Designing a nanobody against a Rothia tetratricopeptide repeat protein

The target, a tetratricopeptide repeat protein from Rothia, or possibly one domain of it: TAWSKIRREKEIDPKTYAQAQLGLGTAYAESGKPDQAIKTWSSISHDDDPKTYADAQLNLGNTYDDLGKLDEAIKTWSSISHDDDPETYA

The starting binder, a nanobody of 125 residues: QVQLQESGGGLVQAGGSLRLSCAASGRTDYILPSGWFRQAPGKEREFVAAITGRRSSAKYVDSVKGRFTISRDNSKNTVYLEMNSLKPEDTAVYYCGALVLTPGSEGVLYVEHYWGQGTQVTVSS

The predicted pose of the binder on its target:
Amino acid sequence: TAWSKIRREKEIDPKTYAQAQLGLGTAYAESGKPDQAIKTWSSISHDDDPKTYADAQLNLGNTYDDLGKLDEAIKTWSSISHDDDPETYA
Amino acid sequence: QVQLQESGGGLVQAGGSLRLSCAASGRTDYILPSGWFRQAPGKEREFVAAITGRRSSAKYVDSVKGRFTISRDNSKNTVYLEMNSLKPEDTAVYYCGALVLTPGSEGVLYVEHYWGQGTQVTVSS
């Protein structure tokens, strides 16, 4: 299935997977499909690629803000971690 | 760097009103949300209100809903807290805070918290 293929690509090359998902989410947002953009960007984890994760979290927070979902926006932006200790900054 | 400066605090009788201002300077284009926190003597700092950069949407702690209004003047990089129907329980040092987007090593983004030095609000009976 498409989900199984996505899972296998993530396991083999997580950085390229994360970059592709970032671009796909951006394409959804530019096409006026913010719910699909949110879903796509939410699939990116910090372990896949910390830089792409931070970029995705920024896009996600900005999209929640555009939708008027203030609690979600603030939570998402607050999750963007420091380079030194990403899991403890909140 | 971002600097935040609060003003507008003072002494007011219960039922009165004050308007606090938080003027931002420095890398103000990178501020995501801004907000207000307060700290009463012997207590931890608590959230009061927040507003996002481009939206008028606001979030408030339950105890101030209907009495306080947060707003933003985009042209002045200033966030306001209009406080009405003040109660002695609102007595605190009020701090402006902001979440600021910061580029880190190798362009990896992160978010920093910035705080002002605070302004005293005292509500007497």
């Amino acid at each position: 299935t498409a989900w199984s293929k996505i899972r296998r690509e993530k396991e083999i090359d997580p950085k390229t997977y994360a970059q592709a998902q970032l671009g796909l989410g951006t394409a959804y947002a530019e096409s006026g499909k913010p719910d699909q953009a949110i879903k796509t960007w939410s699939s990116i984890s910090h372990d896949d690629d910390p830089k792409t994760y931070a970029d995705a979290q920024l896009n996600l927070g900005n999209t929640y803000d555009d939708l008027g979902k203030l609690d979600e926006a603030i939570k998402t932006w607050s999750s963007i971690s420091h380079d030194d200790d990403p899991e403890t900054y909140a | 760097q971002v600097q935040l400066q609060e003003s507008g605090g003072g002494l007011v009788q219960a039922g009165g009103s004050l308007r606090l201002s938080c003027a931002a300077s420095g890398r103000t284009d990178y501020i995501l949300p801004s907000g207000w926190f307060r700290q009463a003597p012997g207590k931890e700092r608590e959230f009061v209100a927040a507003i996002t950069g481009r939206r008028s949407s606001a979030k408030y702690v339950d105890s101030v809903k209907g009495r306080f209004t947060i707003s933003r003047d985009n042209s002045k990089n200033t966030v306001y807290l209009e406080m009405n129907s003040l109660k002695p329980e609102d007595t605190a040092v009020y701090y402006c805070g902001a979440l600021v987007l910061t580029p880190g090593s190798e362009g990896v983004l992160y978010v920093e918290h910035y705080w002002g030095q605070g302004t005293q609000v005292t509500v007497s009976s």

The site spans target helix residues, including K51, L58, D65, D66, L70, D71, W77 and I80, and loop residues, including H82, D83 and Y89. At the start, the binder's CDR1 loop lies against target W77, CDR2 faces the stretch from target D65 to D71, and CDR3 reaches target K51, L58, I80, H82 and Y89. Numbering is sequential along each chain and follows no antibody scheme.

Every structure and outcome here is computed from models of the complex, and none is measured. Each trial makes one or more swaps in the parent sequence, meaning the best binder so far, and is compared with it.

1. Should we prioritize S57N when choosing which binders to make? Result: Yes, predicted binding rises. In CDR2, the serine only rests against target L70, whereas asparagine hydrogen-bonds to both the side chain and backbone of target D65. Its longer reach and amide donor probably suit this acidic patch. S57N enters the parent sequence.

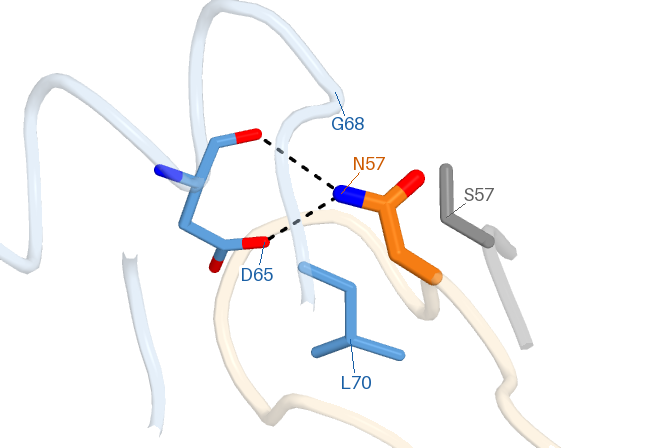
S57N beside target D65, G68 and L70, with the old side chain gray, the new one orange and target residues blue. Throughout, dashed lines are the polar contacts of just the one model drawn; a bond that most other predictions lack is treated as absent in the text.

2. Would S34R, R55Y and Y110R together tighten or loosen the modelled grip on the target? Result: Loosen it. R34 in CDR1 finds no lasting partner, Y55 in CDR2 cannot keep arginine's salt bridge to target D66, and R110 in CDR3 gives up tyrosine's contact with target H82. Binder V111 also loses its backbone bond to target I80. The blame cannot be divided, and none of these swaps is kept.

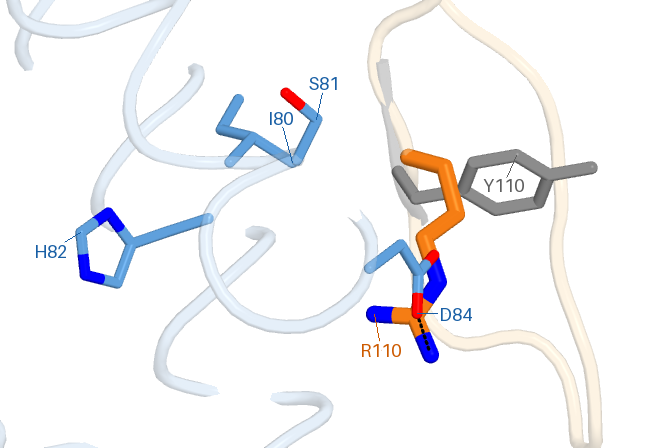
Y110R with target I80, S81, H82 and D84.

3. Imagine a binder that differs from the parent sequence only by L101H. How would its predicted affinity compare? Result: Much lower. The CDR3 leucine sits against target L58, and with histidine the model finds no reliable binding arrangement. A polar ring is probably a poor partner for that hydrocarbon side chain. Leucine stays.

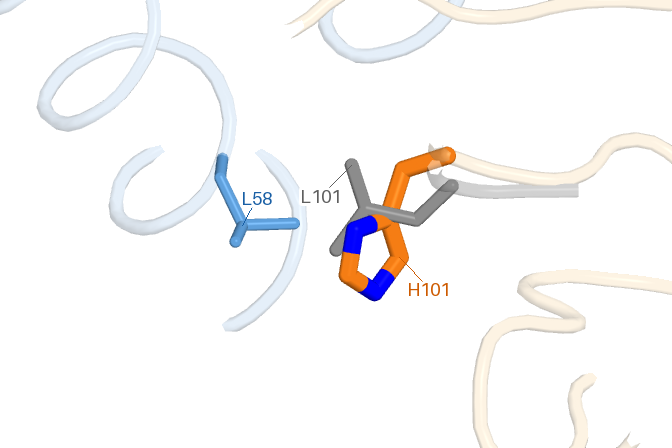
L101H next to target L58.

4. Is the L32Y variant expected to bind the target worse? Result: Yes, far worse. This CDR1 leucine lies against target W77, and the tyrosine variant cannot be placed on the target with confidence. An aromatic ring might seem a natural match for tryptophan, but there may be too little room for one. The swap is dropped.

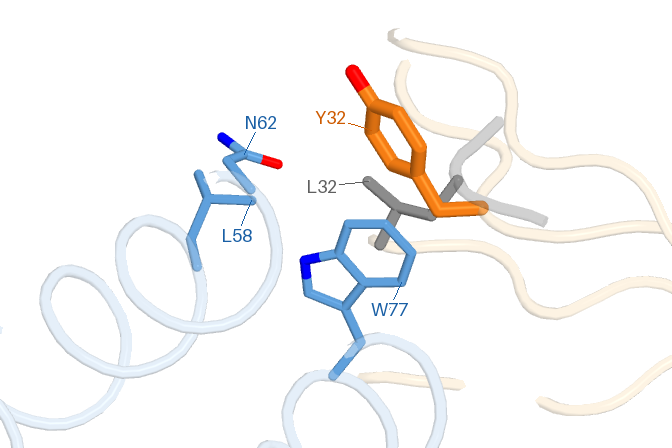
L32Y among target L58, N62 and W77.

5. True or false: the V111T variant is predicted to bind less tightly than the parent sequence. Result: False; the prediction is tighter binding. Threonine keeps the CDR3 valine's packing and backbone bond with target I80, and adds hydrogen bonds to the backbone of target W77 and I80. Binder L99 also settles against target W77. The benefit likely comes from adding a hydroxyl while preserving the branched shape. V111T is carried forward.

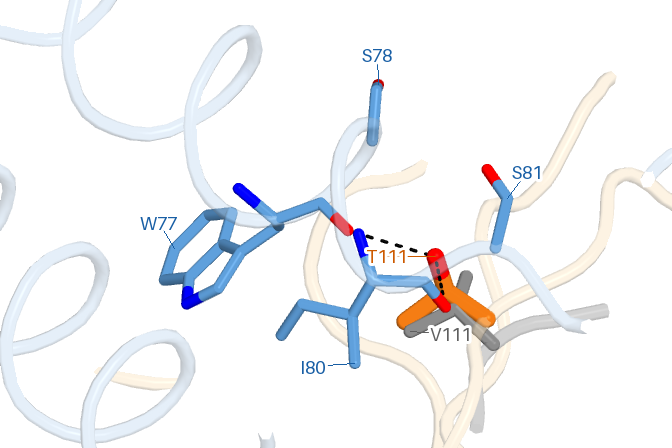
V111T with target W77, S78, I80 and S81.

6. Does the combination of R54P, K59I and H113Y deserve priority? Result: No, predicted binding falls sharply. CDR2 loses two salt bridges, from R54 to target D66 and from K59 to target D71. In CDR3, Y113 trades histidine's contact with target Y89 for a hydrogen bond to target S78. Removing positive charges from an acidic face is a plausible cause, though no swap is tested alone. The parent sequence stands.

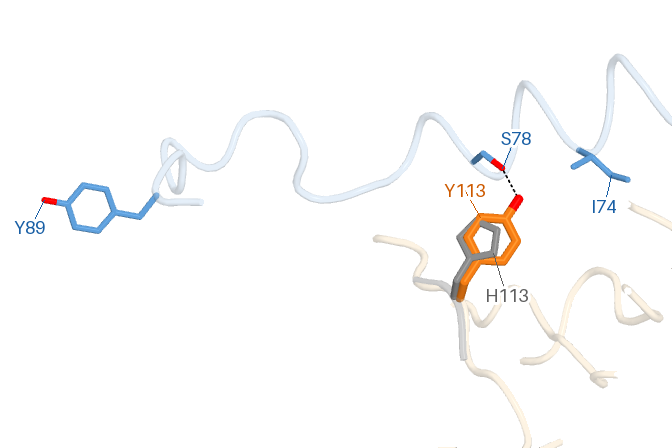
H113Y with target I74, S78 and Y89.

7. Would Y110F strengthen or weaken the predicted hold? Result: Weaken it greatly. The CDR3 tyrosine rests on target S81 and H82, and without its hydroxyl no dependable complex emerges. That hydroxyl shows no hydrogen bond to the target, so the contacts do not explain so large a loss. Tyrosine stays.

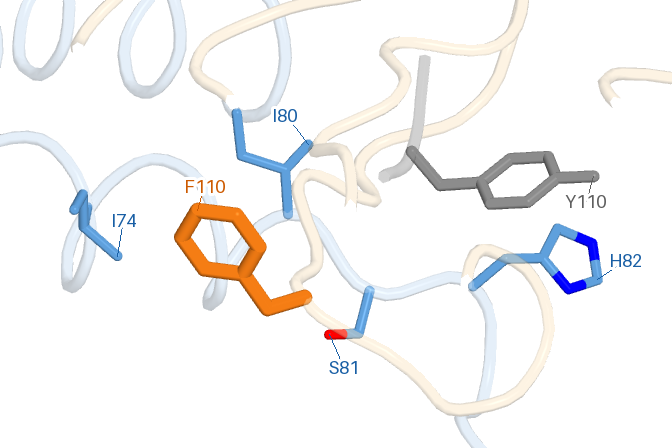
Y110F laid onto the parent's pose, near target I74, I80, S81 and H82.

8. Picture the parent sequence with T52I, R54I and A58S, all in CDR2. How would its computed affinity compare? Result: Far lower, and the model cannot settle on a bound position. In the parent, T52 hydrogen-bonds to target D65, R54 pairs with target D66, and A58 only grazes target L70. Isoleucine can make neither polar interaction, which may account for the loss, but the effects cannot be separated. All are discarded.

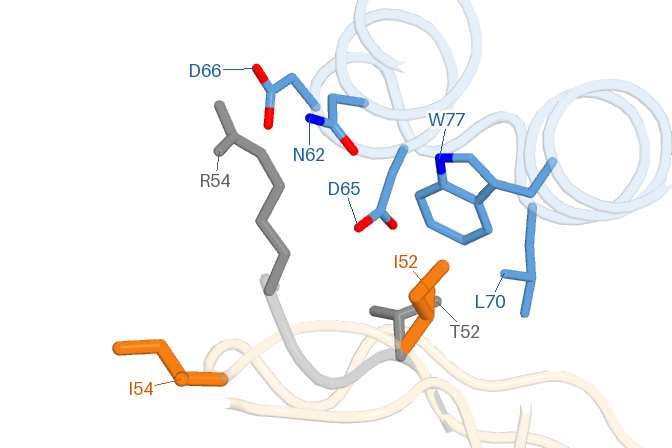
T52I and R54I laid onto the parent's pose, with target N62, D65, D66, L70 and W77.

9. Is a variant carrying A58T, L101I and H113N predicted to bind worse? Result: No, better. T58 in CDR2 still only brushes target L70, and I101 in CDR3 keeps the hydrophobic contact with target L58. N113 leaves target Y89 and hydrogen-bonds to target D83 through both side chain and backbone. Binder T111 gains bonds to target S81 and framework F37 reaches target T88, while binder P33 loses target I74. The new bonds suggest a better anchored CDR3, but the credit belongs to the set, which joins the parent sequence.

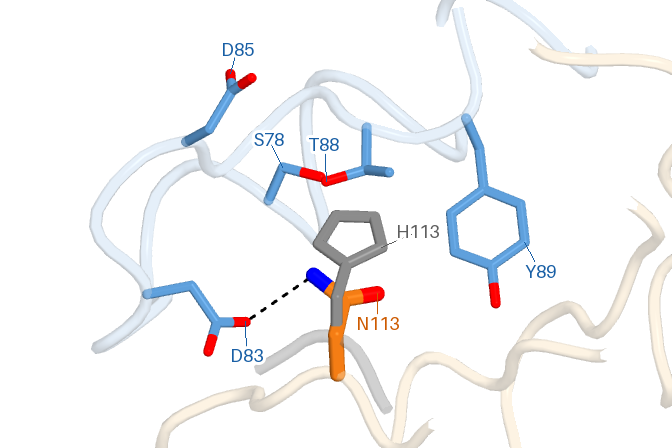
H113N with target S78, D83, D85, T88 and Y89.

10. True or false: Y30S weakens predicted binding. Result: False; it comes out roughly equal. Neither tyrosine nor serine at this CDR1 position touches the target steadily, which probably explains the tolerance, although binder F37 slips off target T88. The swap is not adopted.

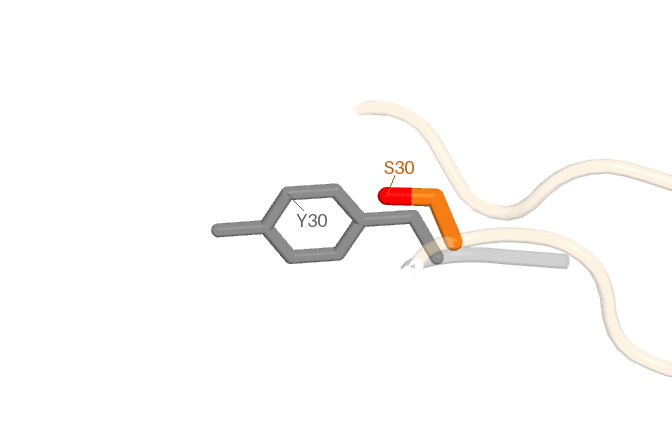
Y30S, with no target residue close enough to be drawn.

11. Should E112Y be high on the list of binders to make? Result: No, predicted binding drops steeply. The CDR3 glutamate lies near target D83, so removing a repulsion between like charges looks attractive. Yet the tyrosine variant yields no trustworthy complex, a result the contacts leave unexplained. Glutamate stays.

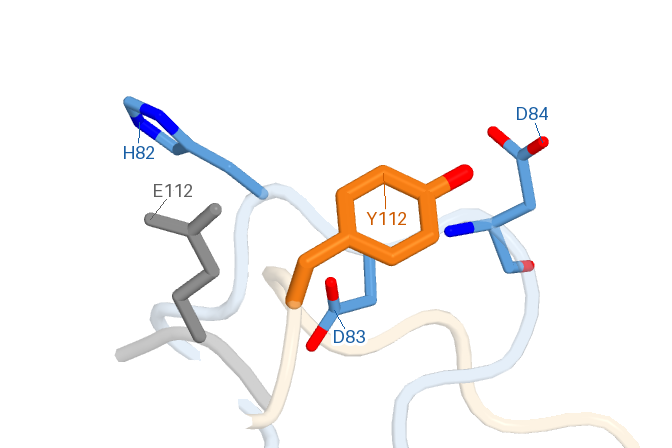
E112Y laid onto the parent's pose, near target H82, D83 and D84.

12. Would R55G tighten or loosen the computed grip? Result: Loosen it. The CDR2 arginine lies across target D65 and D66 and forms a salt bridge with the latter, whereas glycine scarcely reaches target D65. Farther away, binder F37 and G97 lose their contacts with target Y89. As the set containing R55Y also hinted, this acidic pair seems to favor a long, positive side chain. Arginine is retained.

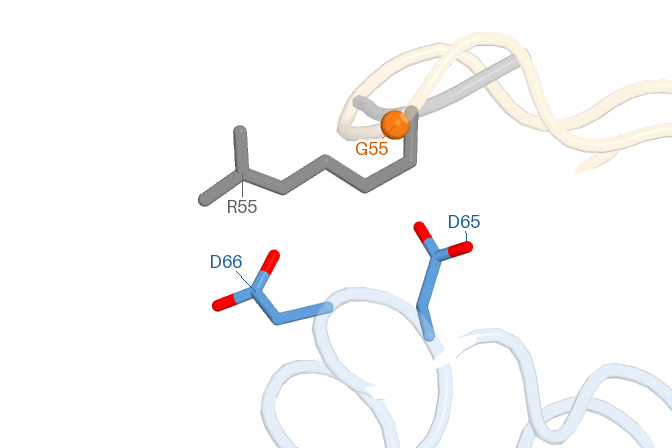
R55G opposite target D65 and D66.

13. Suppose the only change is V108R. How would the predicted affinity compare with that of the parent sequence? Result: It is lower. The CDR3 valine touches target K51; arginine keeps that contact, adds target P50 and forms a salt bridge with target D83. However, binder F37 loses target T88 and Y89, and binder K59 loses target L70. The new bridge may come at the price of a poorer fit elsewhere. Valine remains.

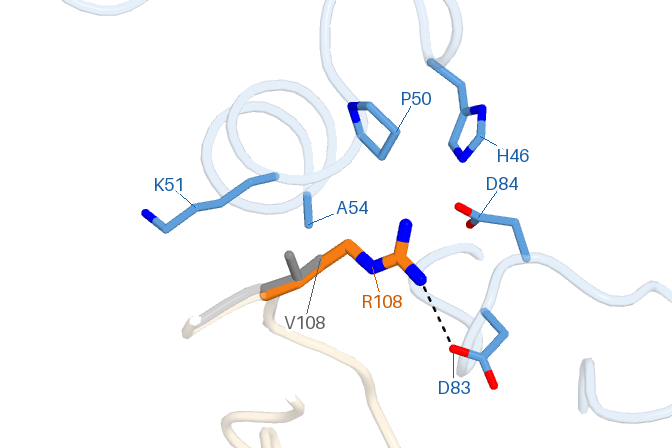
V108R with target H46, P50, K51, A54, D83 and D84.

14. Is L109Y going to bind worse in the model? Result: Yes, worse. The CDR3 leucine rests on target L58, while tyrosine turns instead to target A54, D55 and I80, hydrogen-bonding to the first two. Meanwhile, binder T111 loses backbone bonds to target S81 and H82, and binder G97 its bond to target Y89. The larger residue seems to disturb the loop more than its new contacts repay. It is set aside.

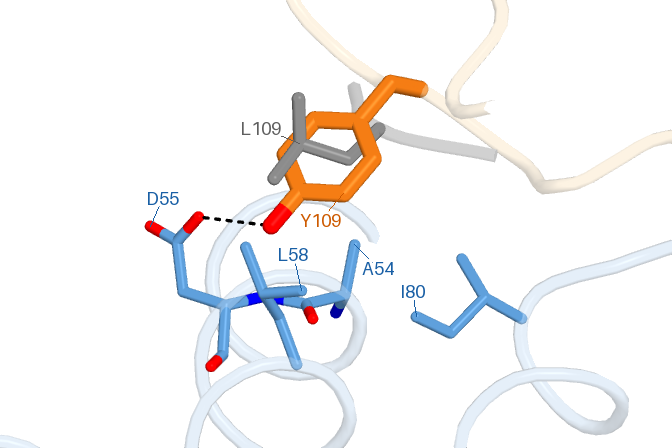
L109Y with target A54, D55, L58 and I80.

15. True or false: the Y110L variant is expected to bind less tightly than the parent sequence. Result: True. Leucine still touches target H82, but binder T111 loses a bond to target S81 and binder N113 its bonds to target D83. Given the phenylalanine result, neither a ring nor hydrophobic bulk seems sufficient, and the complete tyrosine may help position CDR3. It stays.

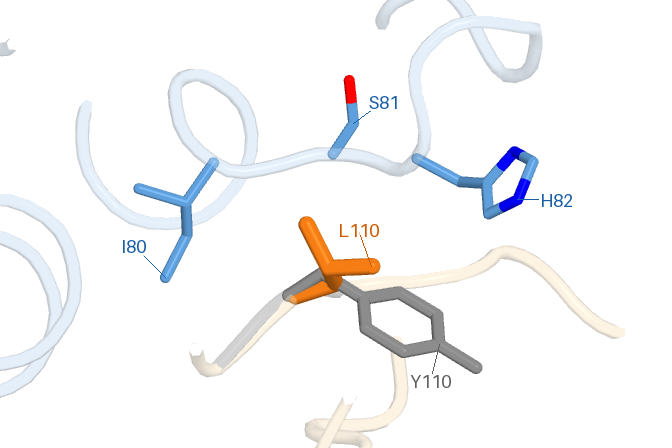
Y110L beside target I80, S81 and H82.

16. Should we prioritize G97K? Result: There is no particular reason to, as predicted binding is about unchanged. At the base of CDR3, glycine bonds through its backbone to target Y89. Lysine instead packs against that residue and makes a salt bridge to target D85, while binder A98 also loses its bond to target Y89. Gains and losses appear to cancel, so glycine is kept.

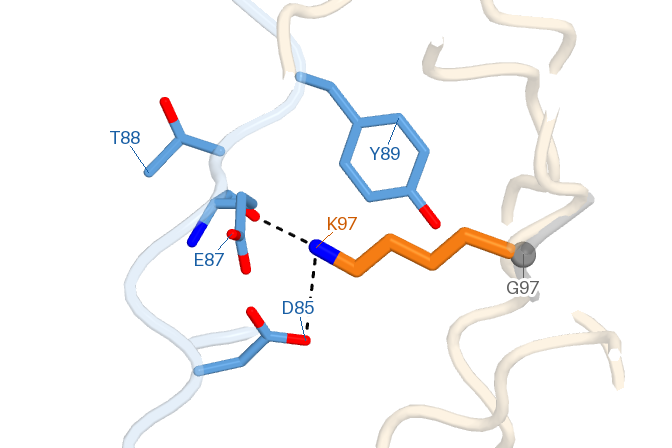
G97K with target D85, E87, T88 and Y89.

17. Would L32P firm up or relax the predicted grip? Result: Relax it. Proline gives up the CDR1 leucine's contact with target W77. Binder I101 moves against that tryptophan, but binder G97 and A98 lose their bonds to target Y89. Taken with L32Y, this suggests that leucine has the right size and shape for the space. The parent sequence is unchanged.

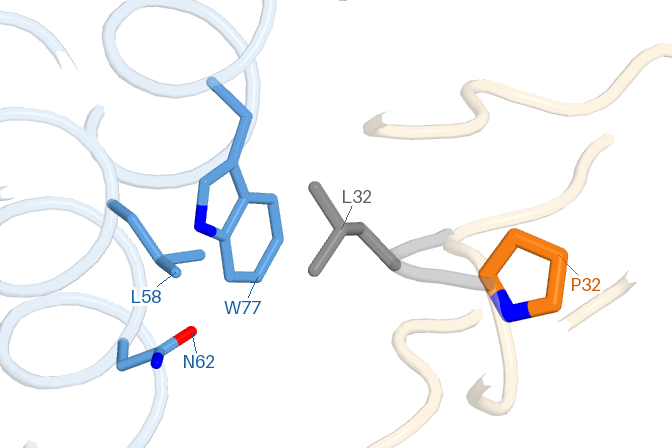
L32P among target L58, N62 and W77.

18. Imagine the parent sequence altered only by E112N. Where would its predicted affinity lie? Result: Much lower. Asparagine removes the negative charge near target D83 without tyrosine's bulk, yet again no convincing complex forms. Size alone therefore seems an unlikely cause. Glutamate may support the shape of CDR3, though its target contacts cannot show this. It is retained.

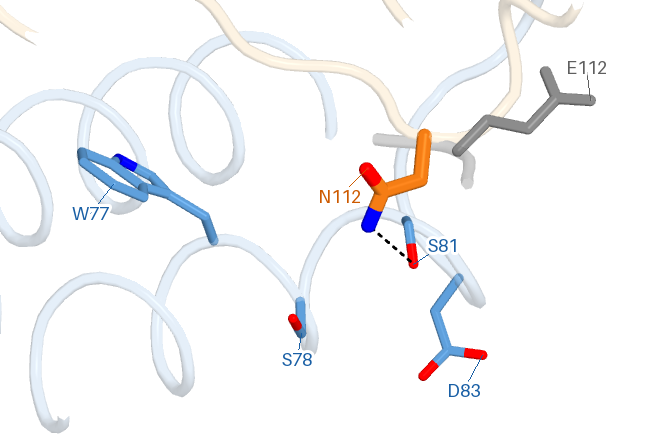
E112N laid onto the parent's pose, near target W77, S78, S81 and D83.

19. Is the L99F variant predicted to bind worse? Result: Yes, by a wide margin. The CDR3 leucine lies against target W77 and bonds through its backbone to target Y89, while phenylalanine leaves the model without a credible docking position. As at binder position 32, a rigid ring may crowd the tryptophan. Leucine stays.

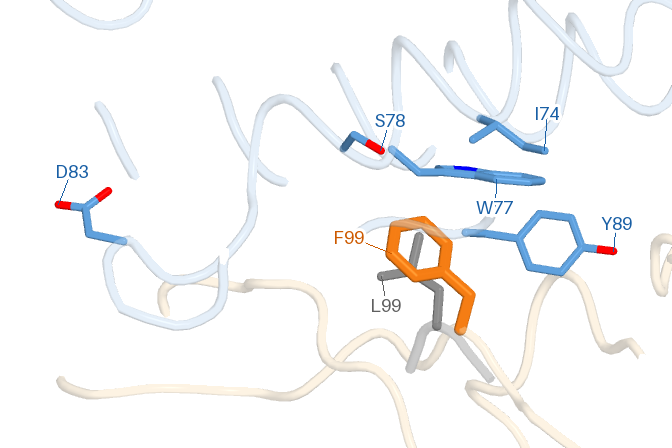
L99F with target I74, W77, S78, D83 and Y89.

The best design overall comes from trial 9 and carries S57N, A58T, L101I, V111T and H113N. Its modelled interface is confident, and it is predicted to bind far better than the starting nanobody.

Its sequence: QVQLQESGGGLVQAGGSLRLSCAASGRTDYILPSGWFRQAPGKEREFVAAITGRRSNTKYVDSVKGRFTISRDNSKNTVYLEMNSLKPEDTAVYYCGALVITPGSEGVLYTENYWGQGTQVTVSS

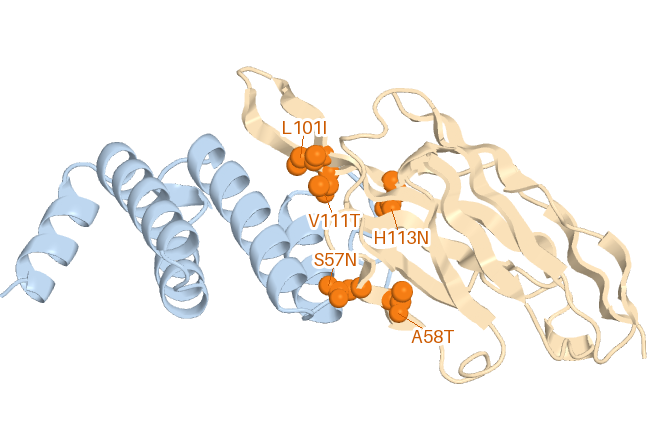
The whole final complex, with the target pale blue, the binder pale orange and side chains that differ from the start as orange spheres.

What does this target want from a binder? Around target W77 and L58, the predictions favor medium-sized aliphatic side chains: leucine at binder positions 32, 99 and 109, and leucine or isoleucine at 101. Facing the target's acidic D65, D66 and D71, they favor hydrogen-bond donors and positive charge, supplied by binder T52, N57, R54, R55 and K59, although only positions 55 and 57 are tested singly. Along target I80 to D83, they favor the small polar binder residues T111 and, as part of a set, N113, with binder Y110 and E112 left intact.

The predictions argue against rings at the aliphatic positions, against stripping positive charge from CDR2, and against assuming that E112 is a liability because of its charge. An extra salt bridge or hydrogen bond is favored only when the surrounding fit survives, particularly the CDR3 bonds to target I80 through D83 and the contacts with target Y89.